Many protein surfaces give a binder one greasy patch to cover. This one asks for several kinds of chemistry at once. The target is a SoxZ domain-containing protein from an unclassified member of the Nitrospirota; SoxZ proteins work with SoxY in bacterial sulfur oxidation. Its binding site mixes phenylalanines (F37, F42, F67, F79, F81) with positive charges (K36, R80, R82), a negative charge (D39) and a loop of small residues running from A71 to P75. A binder must cover the greasy parts, respect the charges and satisfy the hydrogen-bonding groups of the exposed backbone.

Every structure and every ranking discussed here is computed; nothing has been measured in a laboratory.

Target sequence: MAQVTAPTIILKSGYKKGNNVEVRVKVKYNSTTGLKFVDGKFLPADKPADYISKVEIFYGKELVSQFDLTAATSPNPLFRFRLTLDRAEPIKAVVTNNGGQKAETAQAVSF

Starting binder, a minibinder of 82 residues: EKLKLVDIESEDEEDYENFLLTFKGEDEEVSVSVAALKDEETGKLGLVGVPAVPNNPVKEEEPKVFENEEDVKKFFRKVYNV

Backbone model:
Amino acid sequence: MAQVTAPTIILKSGYKKGNNVEVRVKVKYNSTTGLKFVDGKFLPADKPADYISKVEIFYGKELVSQFDLTAATSPNPLFRFRLTLDRAEPIKAVVTNNGGQKAETAQAVSF
Amino acid sequence: EKLKLVDIESEDEEDYENFLLTFKGEDEEVSVSVAALKDEETGKLGLVGVPAVPNNPVKEEEPKVFENEEDVKKFFRKVYNV
């Protein structure tokens, strides 16, 4: 299994209270599907499926987005969403692989 | 509210074709990356599944084979915008 590391939260500076902003979450993860694709056919790969299976986004204590993912999730996946920044509470991203390992990152929001 | 798939961006990578799917509702917009495996000999693409996104549950779990990138995009539109 690849090692789950803390995700990166990307939030453009210069936002103001009440703005609806784009937030990006990037995960460094060398994922595998568990399959190989040869001659137009799926065959078992040498390595089992190993991928980010869930991403949870919190704003303060509120869960504001959740992605339930499959083995089709890209390596080093990117998640984008919009969020109205109306309070000085952190944005937290929690990522989980299909083996149940977790990592998280929080990004402060201030005005 | 149920988010609708409104944009699909693709990028050719070494071992897979990357699809960035963007979903939009009234007040929300989310994006997620999905990889399709490439068979360089035939030019076909293999998709091992699709993700569920907020407010757009999807139950497609069987691997599927496609002749080209455009057919994969048509499949995503069918699956998410039913």

In the starting model, the binder's third strand does much of the work. The backbones of its E29 and S31 hydrogen-bond with those of target R82 and R80, while the backbones of S33 and A35 pair with target S74 and A72. Around this strand, binder V30 covers target F67 and F81, V48 reaches target L35 and F42, and Y16 rests on target P75. This starting binder is the first reference, and each design is compared with the reference of the moment.

The first design makes a single substitution, V to M at position 50, in a binder loop where the valine only grazes target T70. Predicted binding is essentially unchanged, so the reference stays. M50 gains a hydrogen bond from its own backbone to T70, but binder P51 loses its contact with target L69. Such a trade may explain the neutral result.

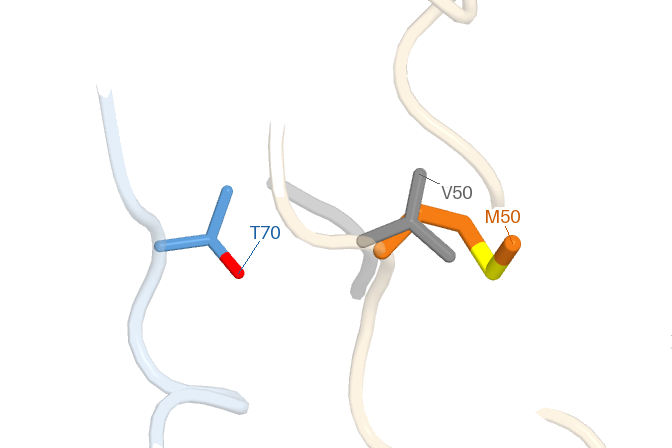
Close-up of V50M, with the old side chain in gray, the new one in orange and target T70 in blue. Each close-up shows one of several predicted models, with close polar atoms joined by dashes; the text follows the consensus of the predictions, so the two can differ.

The next design combines four substitutions: L to G at position 20, E to D at 29, K to Y at 38 and D to I at 39. In the reference, L20 lightly touches target R80 and K38 lightly touches target F37. E29 lies against R82, and D39 lies against F37, with side-chain hydrogen bonds to the backbone of target D39 and G40. The design ranks lower, and the reference stays. None of the four new side chains is placed with confidence, so the contacts cannot say which one does the harm.

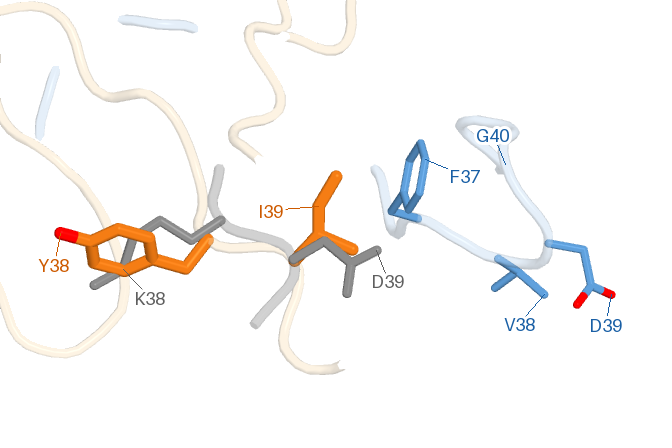
Close-up of D39I and K38Y beside target F37, V38, D39 and G40.

Now take Y to F at position 16, S to R at 31, V to A at 53 and P to I at 63. Y16 rests on target P75, S31 hydrogen-bonds to R80 through both backbone and side chain, V53 brushes Q66, and P63 sits against F42. This combination underperforms the reference in silico and is not carried forward. The new side chains have no reliable placement. One plausible contributor is S31R, which brings a positive charge towards the target's own R80, but the group does not isolate it.

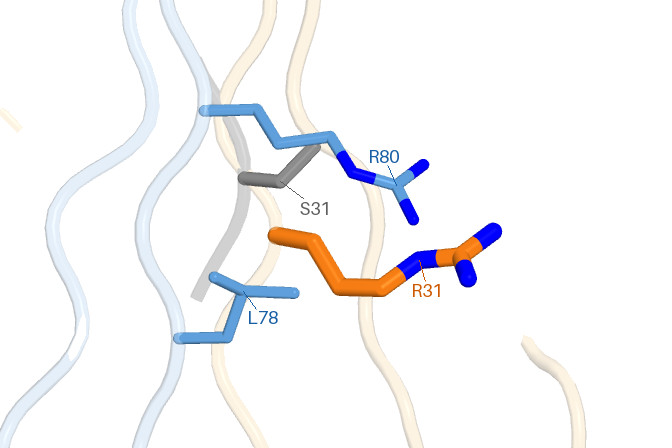
Close-up of S31R near target L78 and R80.

Another design changes L to I at position 20, S to A at 33 and K to E at 38. L20 and K38 make only light contacts, with target R80 and F37, while S33 pairs backbone to backbone with S74. The outcome is a lower rank, and the reference is kept. A33 preserves the backbone pairing, I20 finds no stable partner, and E38 still only grazes F37. Binder V32 also loses its contact with target F79. These shifts are modest and do not fully explain the drop.

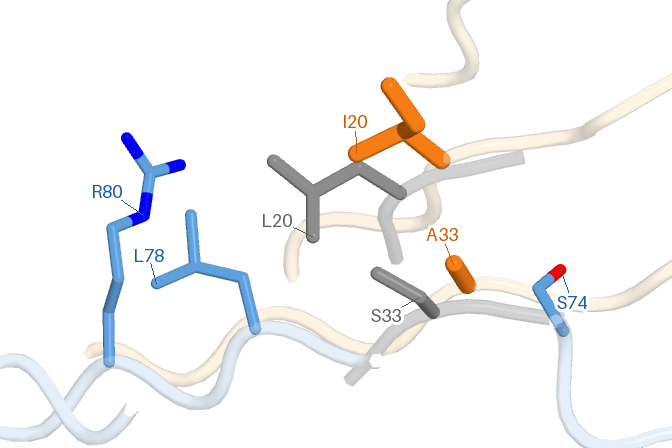
Close-up of S33A and L20I near target S74, L78 and R80.

Four substitutions come next: E to F at position 29, S to A at 33, G to S at 46 and L to K at 47. E29 lies along target R82 and S33 pairs with S74, while G46 skims F37 and F42 and L47 skims F42 and A72. The design ranks much lower than the reference, which stays in place. No new side chain is placed with confidence. Phenylalanine at 29 gives up a negative charge beside target R82, which may contribute, though the other three substitutions could matter as much.

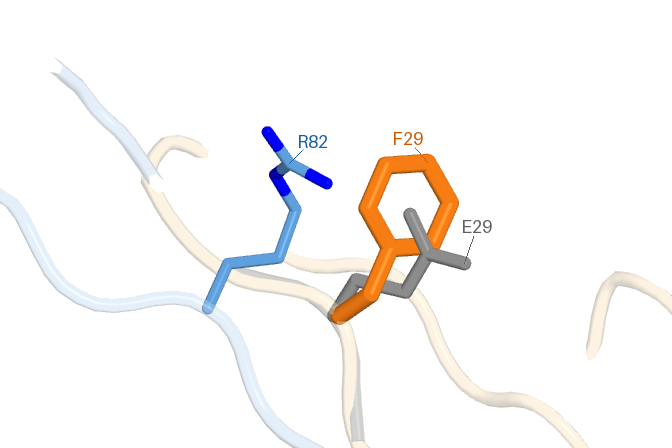
Close-up of E29F at target R82, with the variant laid onto the earlier design's pose.

A single substitution follows, A to Y at position 35. The alanine sits in the third strand, its backbone paired with target A72 and also hydrogen-bonded to S74. The change is predicted to be neutral, and the reference does not move. Y35 keeps the pairing with A72 and spreads over target T33, T73, S74 and P75. Meanwhile binder Y16 loses P75, and S31 loses its side-chain hydrogen bond to R80. The likely reading is that new aromatic contact is paid for by losses nearby.

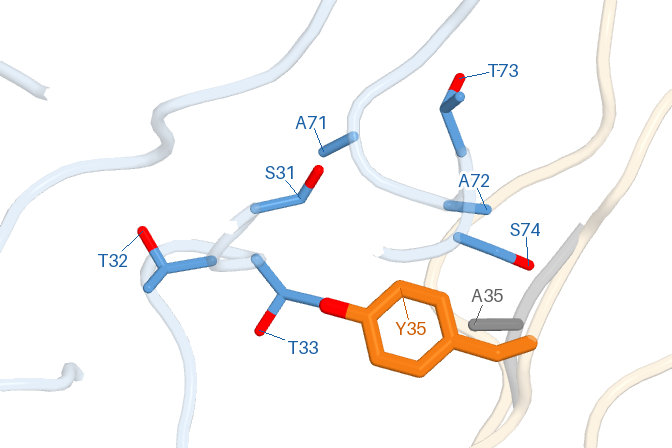
Close-up of A35Y among target S31, T32, T33, A71, A72, T73 and S74.

The next design pairs N to D at position 18 with L to F at 20 and V to L at 30. N18 hydrogen-bonds to target S74, L20 touches R80 lightly, and V30 covers F67 and F81. Predicted binding is about the same, and none of the three is adopted. D18 keeps its hydrogen bond, F20 makes firmer contact with R80, and L30 covers the same two phenylalanines. Since these changes largely preserve the original chemistry, a neutral result is unsurprising.

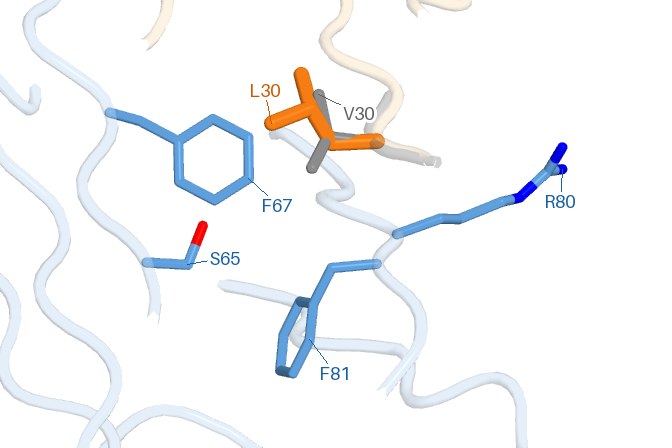
Close-up of V30L near target S65, F67, R80 and F81.

Consider Y to E at position 16, E to Y at 29, D to L at 39 and V to I at 65. Y16 rests on target P75 and E29 on R82; D39 touches F37 and hydrogen-bonds to the backbone of target D39 and G40; V65 covers F37 and F42. This design falls far below the reference, which remains. None of the replacements has a dependable position. E16 exchanges an aromatic ring beside a proline for a charge, a plausible cost, but the blame cannot be divided among the four.

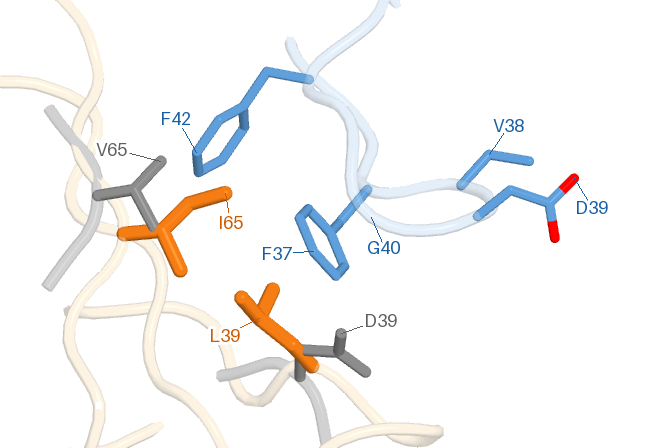
Close-up of D39L and V65I near target F37, V38, D39, G40 and F42.

Next come L to Q at position 37, G to W at 46 and P to N at 51. L37 covers target K36 and F37, G46 has almost no side chain to offer F37 and F42, and P51 touches L69. The design outperforms the reference in silico, so Q37, W46 and N51 are all carried forward. W46 now lies across target L35, K36, F37 and F42, Q37 turns to T33, and N51 hydrogen-bonds to T70 and T73. The large aromatic surface of W46 probably helps, although the three substitutions are never separated.

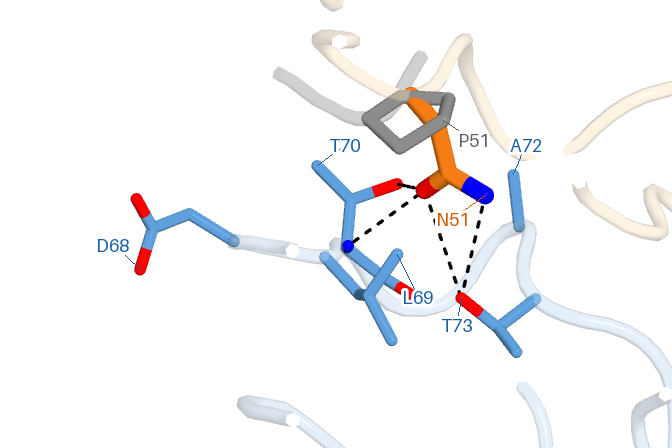
Close-up of P51N near target D68, L69, T70, A72 and T73.

On this new reference, one design makes L to F at position 20, V to K at 32, Q to V at 37 and V to A at 48. L20 now touches target L78, V32 touches F79, Q37 touches T33, and V48 covers T33, L35, A71 and A72. The result probably ranks lower, with some doubt, and the reference stands. F20 keeps L78, K32 reaches F67 and F79, and V37 only skims T33. A48 loses L35 and A72, perhaps because alanine is smaller and offers less greasy surface.

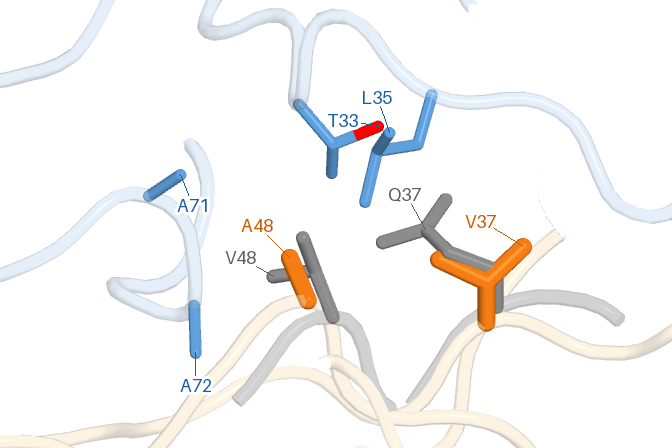
Close-up of V48A and Q37V near target T33, L35, A71 and A72.

S to R at position 31 now appears alone. The serine still hydrogen-bonds to target R80 through backbone and side chain. The substitution is predicted to be deleterious, and S31 is retained. R31 keeps the backbone pairing but sets its positive charge close to that of R80, and binder E9 loses its salt bridge to the same arginine. Repulsion between like charges is the likely reason, and it fits the earlier group that contained this substitution.

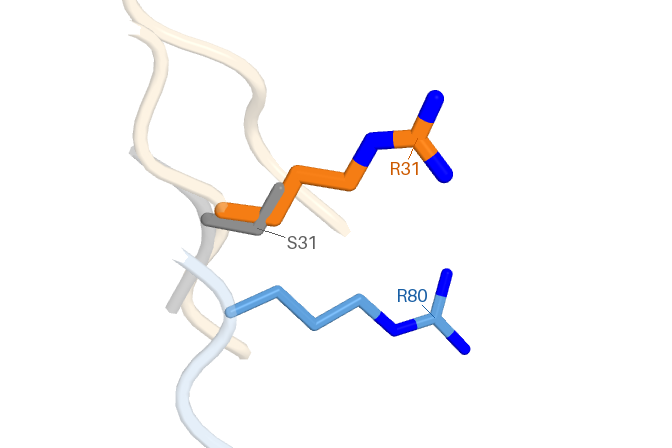
Close-up of S31R beside target R80.

V to L at position 30 is also tested alone. The valine lies against target F67 and F81. This time the design ranks higher, and L30 joins the reference. L30 is modelled against F67, while the backbone of binder S33 gains a hydrogen bond to S74. The extra greasy bulk of leucine may suit this patch, but the recorded contacts change little and do not settle the matter. The same substitution was part of a neutral group on the starting binder, so context matters.

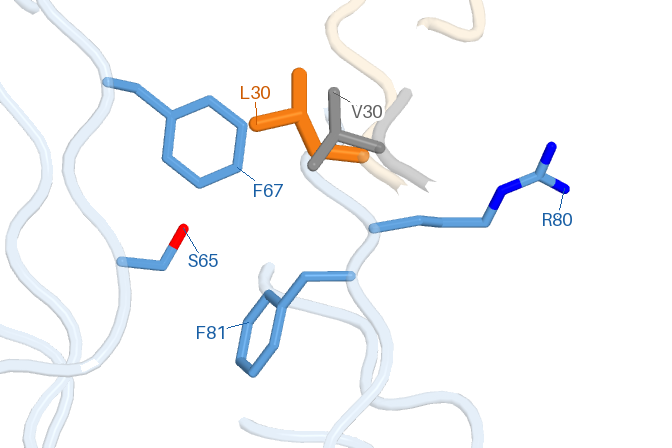
Close-up of V30L near target S65, F67, R80 and F81.

Position 35 returns with A to L. The alanine contacts target S74, and its backbone bonds with A72 and S74. The design ranks far worse, so A35 stays. L35 touches S74 and P75, but both of those backbone hydrogen bonds disappear. Their loss is the likeliest cause. Size alone is not a sufficient explanation, because the still larger tyrosine was neutral here on the starting binder.

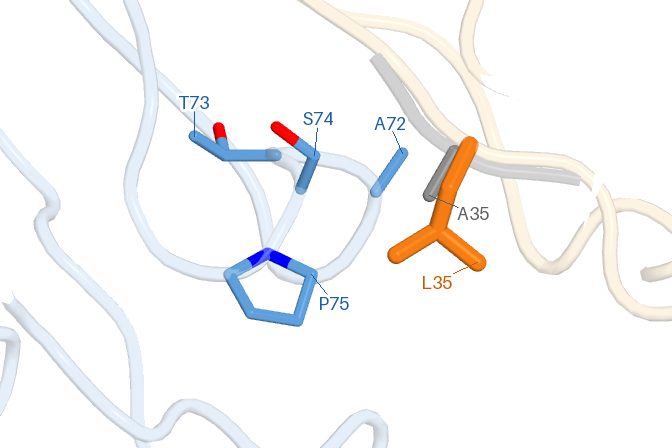
Close-up of A35L near target A72, T73, S74 and P75.

Next is P to E at position 63, in a loop where the proline rests on target L35 and F42. Predicted binding is strongly reduced, and P63 is kept. E63 touches the same two residues, so contact as such is not what is missing. The likely problem is a charged group held against greasy side chains.

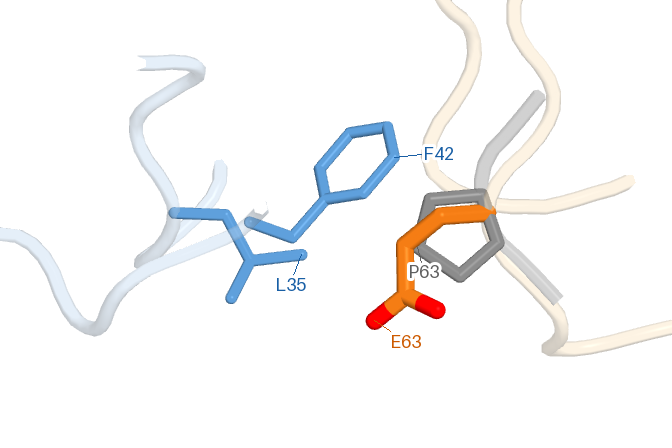
Close-up of P63E beside target L35 and F42.

A four-part design follows: S to P at position 33, E to K at 41, P to N at 54 and P to S at 63. S33 bonds with target S74 and L78, E41 sits uncomfortably near the like-charged D39, P54 grazes Q66, and P63 rests on L35 and F42. The design ranks better, and all four substitutions enter the reference. P33 keeps its backbone pairing with S74 and covers P77, L78 and F79. K41 forms a salt bridge with D39, the side chain of N54 hydrogen-bonds to the backbone of F67, and S63 keeps F42. Turning a repulsion into an attraction at 41 is a likely contributor, but no single substitution can claim the gain.

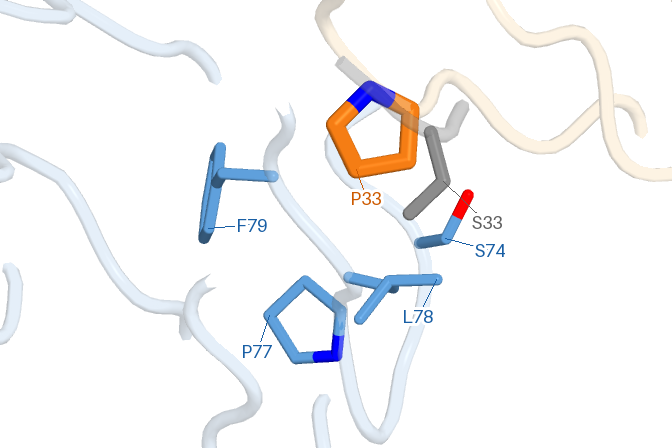
Close-up of S33P near target S74, P77, L78 and F79.

A to L at position 35 is then repeated on this reference, where the alanine again contacts S74 and bonds through its backbone to A72 and S74. It underperforms by a wide margin, and alanine stays. L35 keeps the pairing with A72 but loses the backbone hydrogen bond to S74. Nearby, binder P33 loses its pairing with S74, and V34 loses A72. The leucine seems to disturb the strand's fit around this loop.

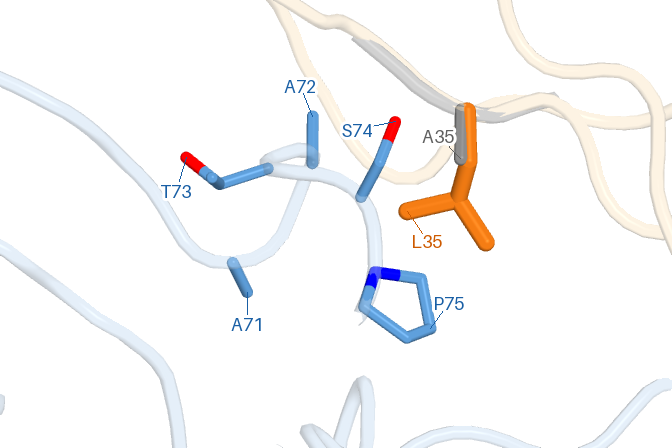
Close-up of A35L near target A71, A72, T73, S74 and P75.

The overall best is therefore the reference carrying L30, P33, Q37, K41, W46, N51, N54 and S63. It is predicted to rank far better than the starting binder, and its modelled interface is confident.

Final binder: EKLKLVDIESEDEEDYENFLLTFKGEDEELSVPVAAQKDEKTGKLWLVGVNAVNNNPVKEEESKVFENEEDVKKFFRKVYNV

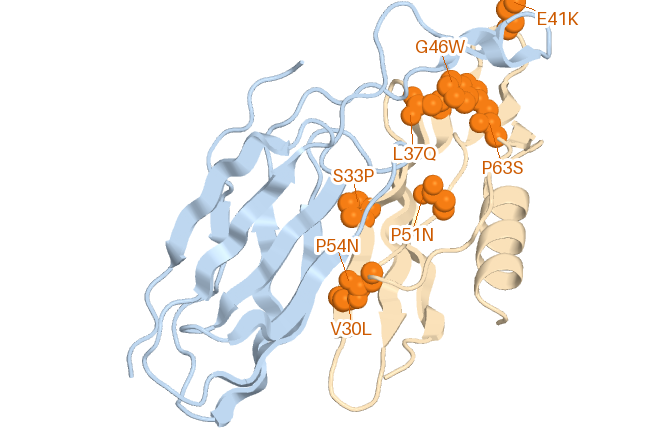
The whole final complex, with the target in pale blue, the binder in pale orange and the side chains that differ from the start as orange spheres.

What does this target want from a binder? The predictions favor a third strand that keeps its backbone pairing with the target from position 29 to 35. Within it, position 31 wants a small, uncharged side chain beside target R80; arginine is predicted to hurt there even alone. Position 35 is best left as alanine: leucine is strongly unfavorable on two references, while tyrosine is merely neutral on the starting binder. Position 30 wants a greasy side chain against F67 and F81, with leucine favored over valine on the later reference. At 33, proline belongs to a successful group and alanine to two unsuccessful ones, so the preference is suggestive, not proven.

Around the strand, a broad aromatic at 46 suits the surface formed by L35, K36, F37 and F42, and a positive charge at 41 suits target D39. Both arrived in groups, so their individual shares are unknown. The same caution covers Q37, N51 and N54; N51's contacts, moreover, are not among the confident ones in the final model. Position 63 tolerates serine within a successful group, but glutamate alone is strongly unfavorable.

Y16, E29, D39 and V65 were replaced only in groups that ranked lower. Keeping them is prudent, though none is shown to be essential. The predictions advise against placing positive charge beside R80, negative charge against the greasy surface at F42, or side chains at 35 that disturb the backbone bonds to A72 and S74.